Student: The target is a MarR family transcriptional regulator from Halobacteria.

Target sequence: MTDSNDEPEWLTDTDKDVLRVLGTELVLSPSIIAENTDHSRVSISRRLNTLQAGGLVEKVDRGKYRITYDGFEIVSEPAETPDDISPDE

Starting antibody Fv: VH: QVQLVESGPALVKPTQTLTLTCSFSGFSLDINNVGISWIRQPPGKALEWLALIFGNGIKVYSSSLKTRLTISKDTSKSQVVLTMTNMDPVDTATYYCARLRRLSPSFKRAFDLWGRGTLVTVSS VL: QPVLTQPPSASGTPGQRVTISCSGSSSNIAERGRSWYQQVPGTAPKLLIYGDDERPSGVPDRFSGSKSATSASLAISGLQSEDEADYYCAAFDRTSSDYLVFGGGTKLTVL

Predicted structure:
């Protein structure tokens, strides 16, 4: 089953790993993305094409990719700071 | 009490491996939008970025030094560790760890917290 | 490799306004915003400006930032002797293999 975070049904586990790496919002090459996953550079490059077509990543220069707003929403988690714990009343 | 503290050796010989530890306190590194970076500064020279690790384990390195650098974290000890191989006298510098974080209201990233630095001297 | 270029030095007298520039060769550097750091000799850098023009809590409002398409500027108004320090800009560089880059630094002398 798809989860409740509006994840597209077509996403593979490789796609989710790519999105987690690009969820840092760095502009990265397929080689650097692969180094941060258990996937080959060729597999990463293939999935980047699909993710771009799906609007979840964008190519900003030759061999340079970043996450889009839509892609970030799939992998984002709430920011946590030392002051997030509310005092009780 | 939010702070970063660098450790590691003060003196190494050429070809030796440097290991530096950044101990952090007062914040969590277990979110993917907070990172710890190593930055060095040779005496009288500019700041040079070395490496960055995020709380989710994603790592990036300076391209010119990548083959010599390894960055890792130990969440249980609240530590980030930098290893730099094959040290040379030109690597003599003050080494800083710094926190990279998004800052409201624009949520742009900056190094908002720095350690005091640790001097690493490489000499025969 | 893209470089953030700063003048190596700047100077002013107390009460004056001083501007320090930071130029990049890539327009995508401006998309992420530049940050500025003050380093008093013998101390660690301290954040002054992020996102080209945002000031963190505790930084006096006489420090300000601005940008153009390929350049950012740090301005210091009402210059004080304690502002004598080195100033660095930094940015994410989308076009190089180095993901974070510092400018070469500007030594500010208060005359």
């Amino acid at each position: 089953m798809t989860d409740s975070n509006d994840e597209p049904e077509w996403l593979t586990d490789t796609d989710k790993d790519v999105l987690r790496v690009l969820g840092t919002e760095l502009v990265l090459s397929p080689s650097i993305i692969a180094e941060n996953t258990d996937h080959s550079r060729v597999s990463i490059s293939r999935r980047l094409n699909t993710l771009q077509a799906g609007g979840l990543v964008e190519k900003v220069d030759r061999g340079k990719y970043r996450i889009t707003y839509d892609g970030f929403e799939i992998v984002s988690e709430p920011a946590e700071t030392p002051d997030d714990i509310s005092p009780d009343e | 009490q939010v702070q970063l503290v660098e450790s590691g050796p003060a003196l190494v010989k050429p070809t030796q491996t440097l290991t530096l530890t950044c101990s952090f306190s007062g914040f969590s590194l277990d979110i993917n939008n907070v990172g710890i970076s190593w930055i060095r500064q040779p005496p009288g020279k500019a700041l040079e970025w070395l490496a960055l690790i995020f709380g989710n384990g994603i790592k990036v390195y300076s391209s010119s030094l990548k083959t010599r650098l390894t960055i890792s974290k130990d969440t249980s000890k609240s530590q980030v560790v930098l290893t730099m191989t094959n040290m040379d006298p030109v690597d003599t510098a003050t080494y800083y760890c710094a926190r990279l974080r998004r800052l409201s209201p624009s949520f742009k990233r900056a190094f908002d917290l720095w350690g005091r630095g640790t001097l690493v001297t490489v000499s025969s | 490799q893209p470089v953030l270029t700063q003048p190596p030095s700047a100077s002013g007298t107390p009460g004056q306004r001083v501007t320090i520039s930071c130029s990049g060769s890539s327009s995508n550097i401006a998309e992420r915003g530049r940050s500025w750091y003050q380093q008093v000799p013998g101390t660690a850098p301290k954040l002054l400006i992020y996102g080209d023009d945002e000031r963190p809590s505790g930084v006096p409002d006489r420090f300000s930032g601005s940008k153009s398409a390929t350049s950012a500027s740090l301005a210091i108004s009402g210059l004080q002797s304690e502002d004598e320090a080195d100033y660095y800009c930094a940015a994410f560089d989308r076009t190089s293999s180095d993901y974070l880059v510092f400018g070469g630094g500007t030594k500010l002398t208060v005359l």

Tutor: All structures and binding outcomes here are computed predictions, not measurements.

Student: Numbering each chain sequentially, heavy Val60 rests on target Leu26, and light Thr95 grazes target Asp61. Is binding better with heavy valine 60 to methionine and light threonine 95 to arginine?

Tutor: No, it is predicted to be far worse, so the start remains our reference, the best design so far. No reliable pose emerges to explain why.

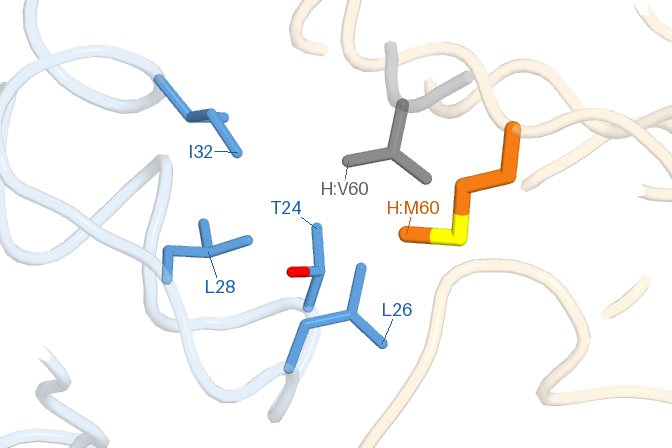
Heavy valine 60 to methionine near target Leu26, with the old side chain gray, the new orange and target residues blue. Here and below, any dashes link polar atoms that lie close in one sampled model; the text counts only contacts that most of the models share.

Student: Would heavy asparagine 32 to glutamate, light arginine 32 to tyrosine and light tyrosine 99 to tryptophan help? The asparagine lacks steady contacts, the arginine hydrogen-bonds to target Glu25's backbone, and the tyrosine touches target Leu28.

Tutor: Probably not; it looks worse. Light Tyr32 reaches target Val27 and Arg66, and light Trp99 meets target Leu26, but light Phe92 loses that leucine. Heavy Glu32 may also repel nearby target Glu77.

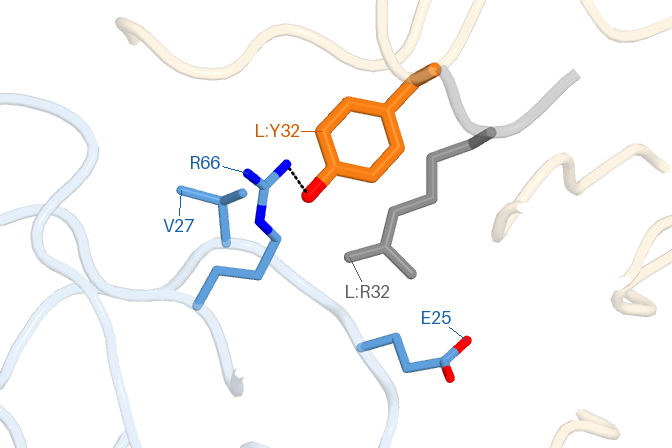
Light arginine 32 to tyrosine, with target Glu25, Val27 and Arg66.

Student: Light Arg94 lies against target Val27 and Val60, near Arg66. How is binding after light arginine 94 to lysine, plus heavy phenylalanine 27 to tyrosine and light serine 97 to proline at noncontacting positions?

Tutor: Probably about as before. The lysine trades target Val27 for a hydrogen bond to target Val60's backbone, perhaps an even exchange.

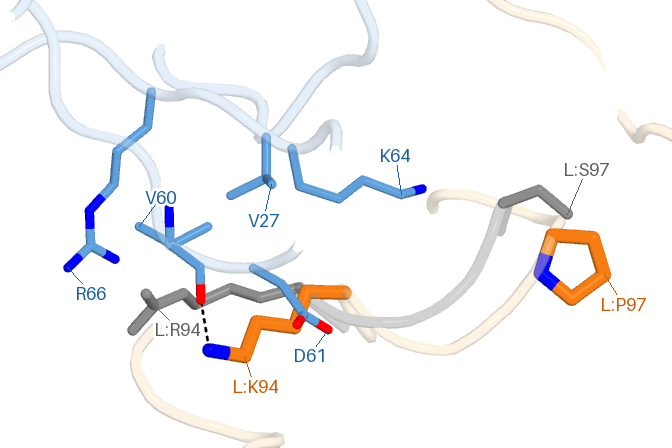
Light arginine 94 to lysine and serine 97 to proline, with target Val27 and Val60.

Student: At those same light positions, would arginine 94 to isoleucine and serine 97 to asparagine weaken binding?

Tutor: No, predicted binding improves, making this the reference. Light Asn97 hydrogen-bonds to target Lys64, while light Ile94 has no steady contact. The new bond may help, as may removing a positive charge beside target Arg66.

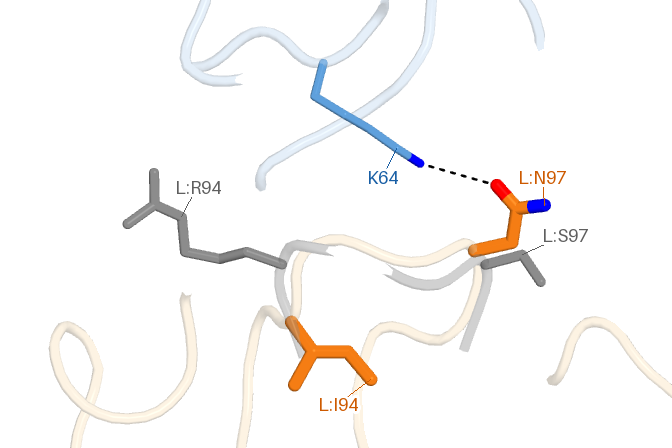
Light arginine 94 to isoleucine and serine 97 to asparagine near target Lys64, with the old binder laid onto the new pose.

Student: Heavy Ile58 nestles against target Val21, Thr24 and Asn36. Does heavy isoleucine 58 to glutamate improve binding?

Tutor: No, the prediction is far worse, with no dependable pose. This partly nonpolar patch probably cannot compensate for stripping water from a charged group.

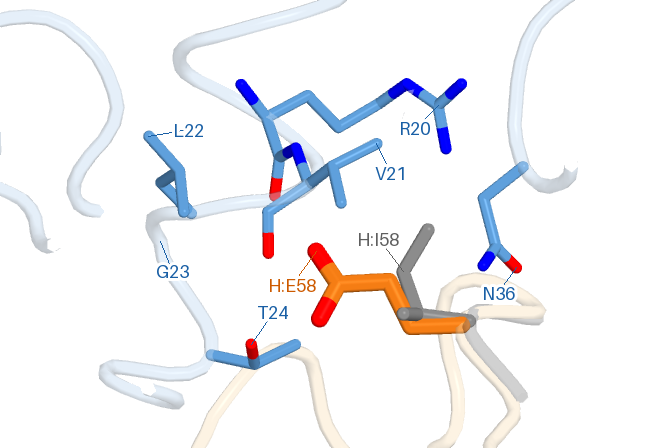
Heavy isoleucine 58 to glutamate, laid onto the earlier pose beside target Val21, Thr24 and Asn36.

Student: Would that mutation help alongside heavy serine 104 to asparagine and light serine 96 to glutamine? Of these serines, only the light one has a steady contact, a backbone hydrogen bond to target Lys64.

Tutor: Probably not; it looks far worse, again without a trustworthy pose. The glutamate alone could account for that.

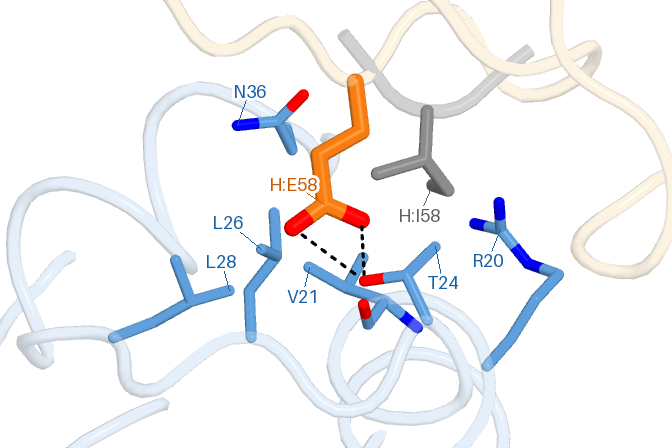
Heavy isoleucine 58 to glutamate, with target Val21, Thr24 and Asn36.

Student: Light Phe92 has no steady contact in the current reference. How is binding after light phenylalanine 92 to tryptophan?

Tutor: Probably better, and the mutation is kept. The pose shifts and the tryptophan meets target Leu26, suggesting that the larger ring reaches this hydrophobic side chain more easily.

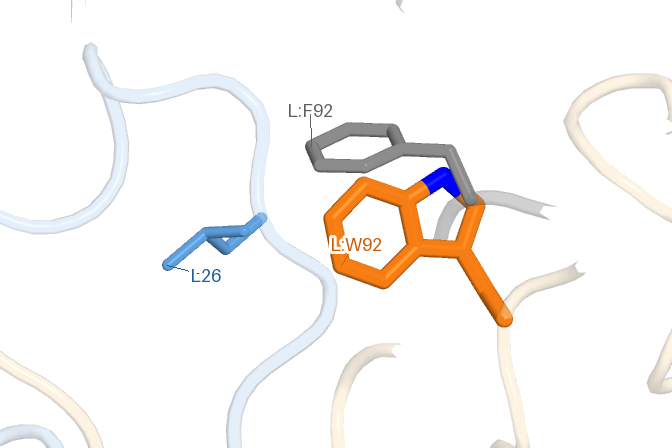
Light phenylalanine 92 to tryptophan, with target Leu26.

Student: Light Ile94 now touches target Val27. Would light isoleucine 94 to leucine weaken binding?

Tutor: No, it is expected to bind about as well, and the reference stands. Leucine touches the same valine, so either hydrophobic shape seems adequate.

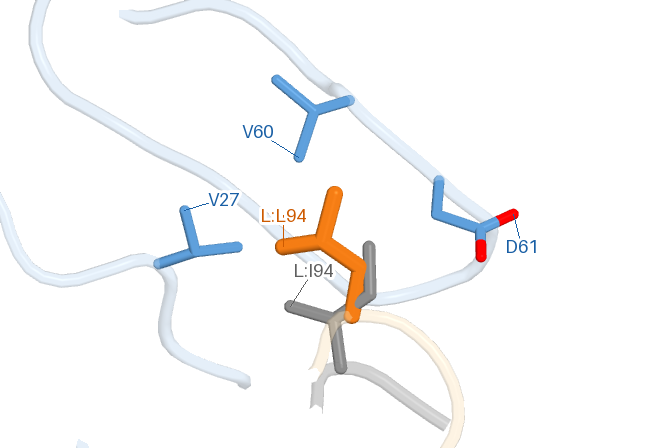
Light isoleucine 94 to leucine, with target Val27 and Val60.

Student: Is binding better with heavy isoleucine 58 to phenylalanine and heavy arginine 102 to aspartate? The isoleucine occupies its usual patch. The arginine salt-bridges target Glu25 and contacts target Phe72, Pro82 and the Glu80 backbone.

Tutor: No, it is modelled as far worse. The phenylalanine spreads onto target Leu26, Leu28 and Ile32, while heavy Val60 loses target Leu26. The aspartate puts a negative charge beside target Glu25. Crowding and repulsion could both contribute.

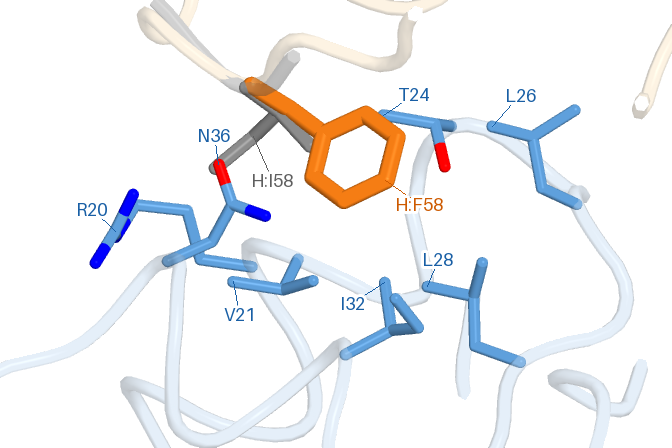
Heavy isoleucine 58 to phenylalanine, with target Val21, Leu26 and Ile32.

Student: Would heavy isoleucine 58 to asparagine, on that same patch, help together with heavy serine 104 to methionine? The serine now brushes target Pro82 and Ile85.

Tutor: Probably not; it looks far worse. The pose is uncertain, but even a neutral polar group may be a poor substitute for isoleucine's hydrocarbon.

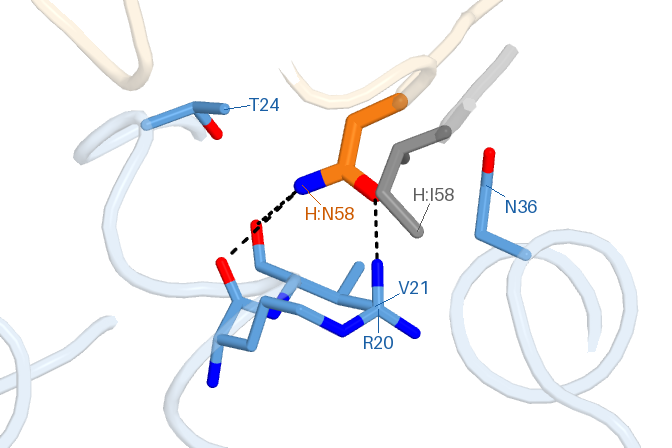
Heavy isoleucine 58 to asparagine, with target Val21, Thr24 and Asn36.

Student: How is binding after heavy arginine 102 to tryptophan and light serine 96 to lysine, replacing partners of target Glu25 and Lys64?

Tutor: Probably weaker. The tryptophan hydrogen-bonds to target Glu25, but that glutamate loses its salt bridges to heavy positions 102 and 109. Light Lys96 only skims target Lys64. Any of these losses could matter.

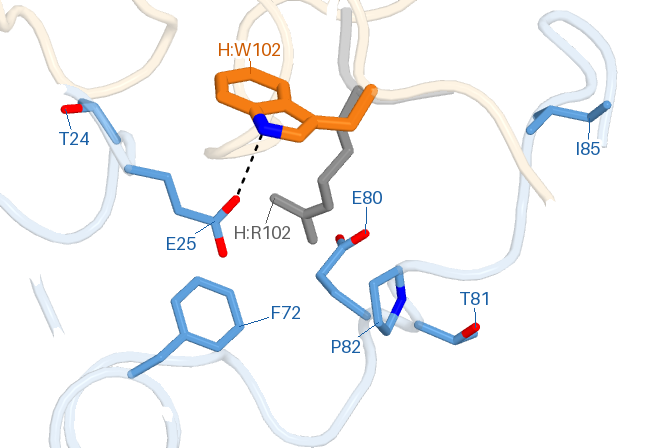
Heavy arginine 102 to tryptophan, with target Thr24, Glu25 and Phe72.

Student: Heavy Arg109 lies against target Glu25 in a salt bridge. Would heavy arginine 109 to lysine weaken binding?

Tutor: No, predicted binding is about the same, so the reference stays. Lysine preserves the bridge, which may be why, and an added hydrogen bond to target Thr24's backbone brings no evident gain.

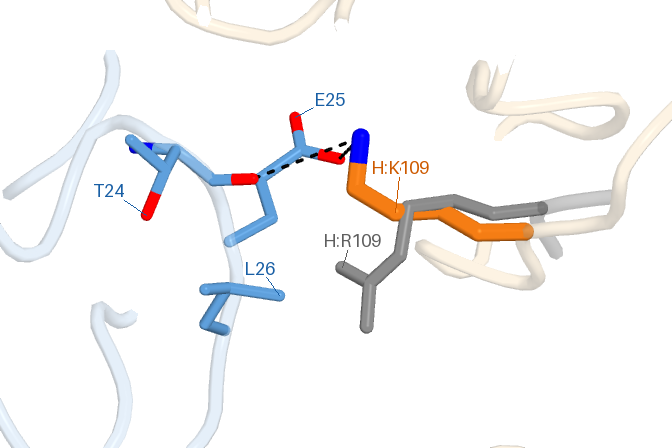
Heavy arginine 109 to lysine, with target Thr24 and Glu25.

Student: Is binding better with heavy arginine 101 to tyrosine and heavy arginine 102 to isoleucine? The first has no steady partner, and the second pairs with target Glu25.

Tutor: No, it is predicted to be worse. The tyrosine reaches target Pro82 and Ile85, but the isoleucine merely grazes target Thr24. The salt bridges to target Glu25 vanish again, probably outweighing the new packing.

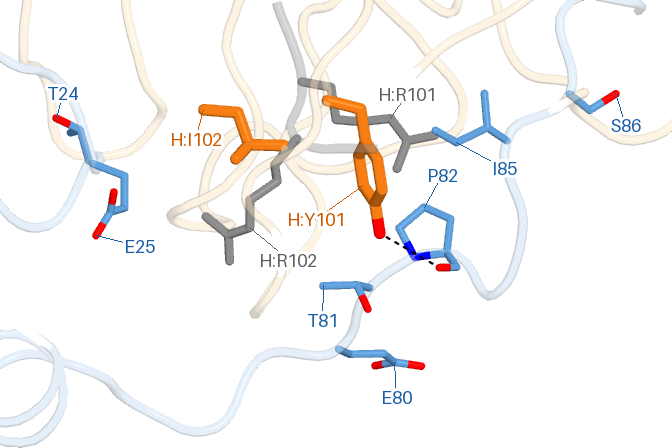
Heavy arginine 101 to tyrosine and arginine 102 to isoleucine, with target Glu25, Pro82 and Ile85.

Student: Would heavy asparagine 33 to threonine, heavy arginine 109 to tyrosine and light aspartate 98 to proline help? The asparagine brushes target Gly23, the arginine bridges to target Glu25, and the aspartate lacks steady contacts.

Tutor: Probably, yes, and this becomes the reference. The threonine meets target Phe72, the proline meets target Leu28, and the tyrosine holds target Glu25 by a hydrogen bond. Heavy Asn32 also engages target Gly23. Broader packing may explain the gain, though no single mutation can be credited.

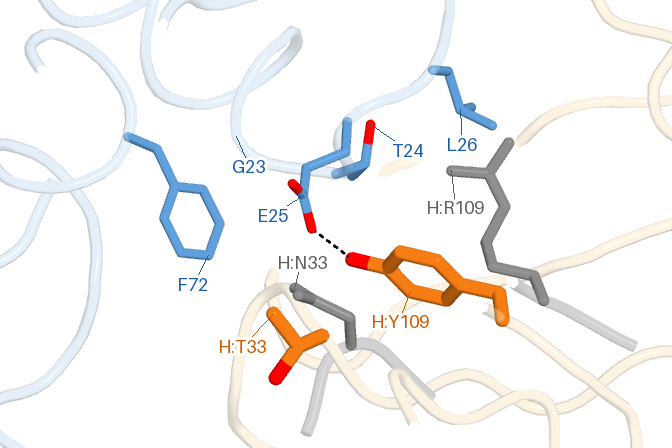
Heavy arginine 109 to tyrosine and asparagine 33 to threonine, with target Glu25 and Phe72.

Student: How is binding after heavy threonine 33 to aspartate, light arginine 32 to methionine and light serine 57 to threonine? Heavy Thr33 touches target Phe72, the arginine bonds to target Glu25's backbone, and the serine has no steady partner.

Tutor: Probably far weaker. The methionine finds target Leu26, but the backbone bond disappears, and heavy positions 33 and 102 both leave target Phe72. The shifted pose seems to cost packing across the site.

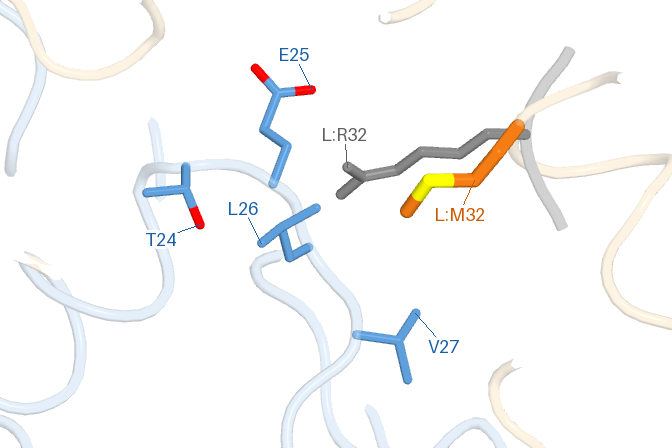
Light arginine 32 to methionine, with target Glu25 and Leu26.

Student: In the heavy chain, would isoleucine 58 to valine, serine 106 to proline and phenylalanine 107 to tyrosine weaken binding? The isoleucine covers target Val21, Thr24 and Asn36, the serine lacks steady contacts, and the phenylalanine touches target Glu25.

Tutor: No, predicted binding improves, and all three carry forward. Valine retains target Val21 and Thr24, while proline makes no steady contact. Tyrosine keeps target Glu25 and adds packing and a hydrogen bond to target Arg66, a plausible but unisolated source of the gain.

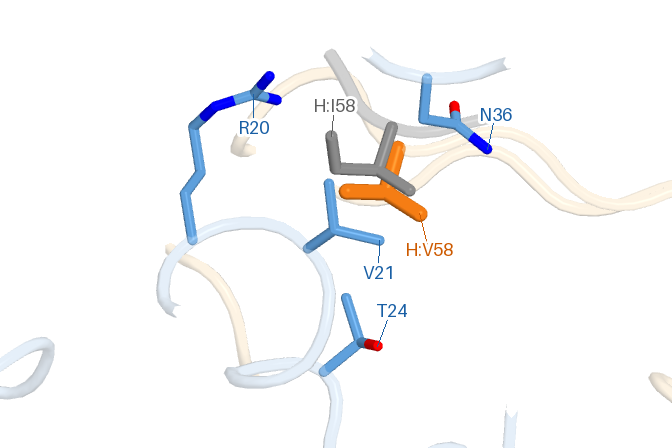
Heavy isoleucine 58 to valine, with target Val21 and Thr24.

Student: Is binding better with heavy phenylalanine 54 to serine, heavy asparagine 56 to aspartate and heavy arginine 99 to valine? The ring covers target Thr24 and Leu26, the asparagine hydrogen-bonds with target Arg20, and the arginine has no steady partner.

Tutor: No, the prediction is far worse. Aspartate stays on target Arg20, but serine scarcely reaches target Thr24, and heavy Asn32 and Thr33 lose their contacts. Removing the ring may leave a hydrophobic gap.

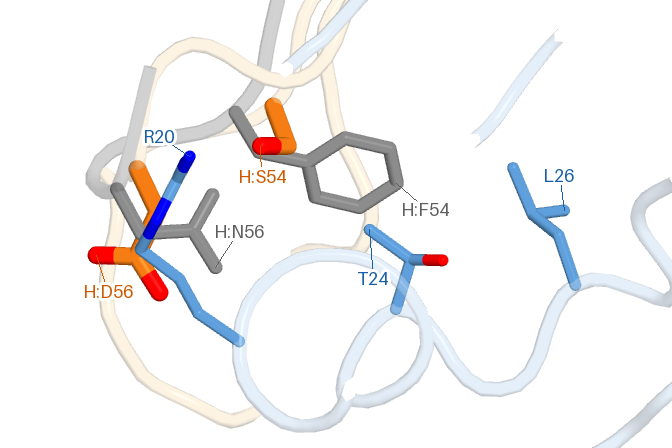
Heavy phenylalanine 54 to serine and asparagine 56 to aspartate, with target Arg20, Thr24 and Leu26.

Student: Would heavy valine 58 to tyrosine, light tryptophan 92 to phenylalanine and light asparagine 97 to glutamate help? The valine touches target Val21 and Thr24, the tryptophan touches target Leu26, and the asparagine now bonds to target Ser29.

Tutor: Probably not; it looks far worse. Tyrosine may be too bulky there, but without a credible pose the cause stays open.

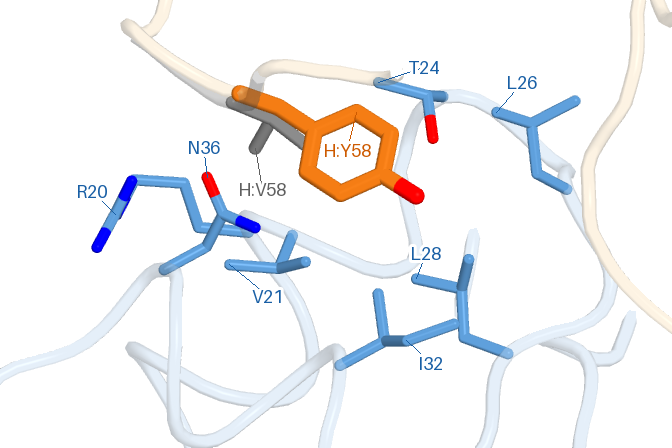
Heavy valine 58 to tyrosine, with target Val21, Thr24 and Leu26.

Student: Which design comes out best?

Tutor: The reference from round sixteen, predicted to bind far better than the start. It carries heavy Thr33, Val58, Pro106, Tyr107 and Tyr109, and light Trp92, Ile94, Asn97 and Pro98.

Its sequence: VH: QVQLVESGPALVKPTQTLTLTCSFSGFSLDINTVGISWIRQPPGKALEWLALIFGNGVKVYSSSLKTRLTISKDTSKSQVVLTMTNMDPVDTATYYCARLRRLSPPYKYAFDLWGRGTLVTVSS VL: QPVLTQPPSASGTPGQRVTISCSGSSSNIAERGRSWYQQVPGTAPKLLIYGDDERPSGVPDRFSGSKSATSASLAISGLQSEDEADYYCAAWDITSNPYLVFGGGTKLTVL

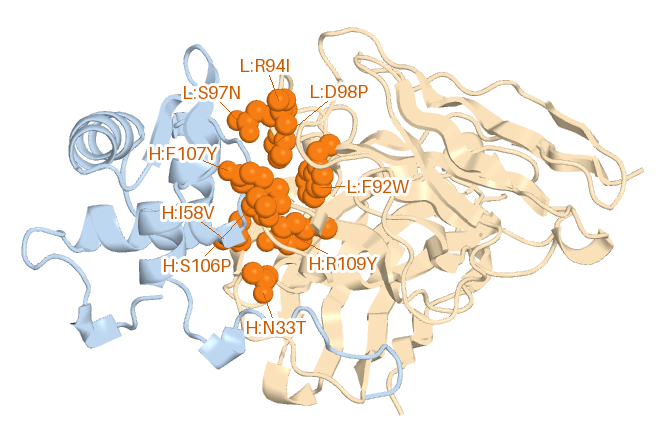
The final complex, with the target pale blue, the binder pale orange and side chains that differ from the start as orange spheres.

Student: What does this target want from a binder?

Tutor: The predictions favor hydrophobic cover for target Val21, Thr24, Leu26 and Val27. That means aromatic rings at heavy 54 and light 92, valine at heavy 60, valine or isoleucine at heavy 58, and isoleucine or leucine at light 94.

Around target Glu25, they favor arginine at heavy 102 for the salt bridge, a hydrogen-bond donor at heavy 109, and light Arg32 for the backbone. In the best design, heavy Tyr107 and light Glu31 also engage target Arg66, heavy Thr33 meets target Phe72, and light Asn97 bonds to target Ser29.

They argue against charged, polar or aromatic side chains at heavy 58, replacing heavy Arg102, shrinking heavy Phe54, and placing like charges together. Of these, only glutamate at heavy 58 is tested alone, so the other warnings are inferences from combined mutations.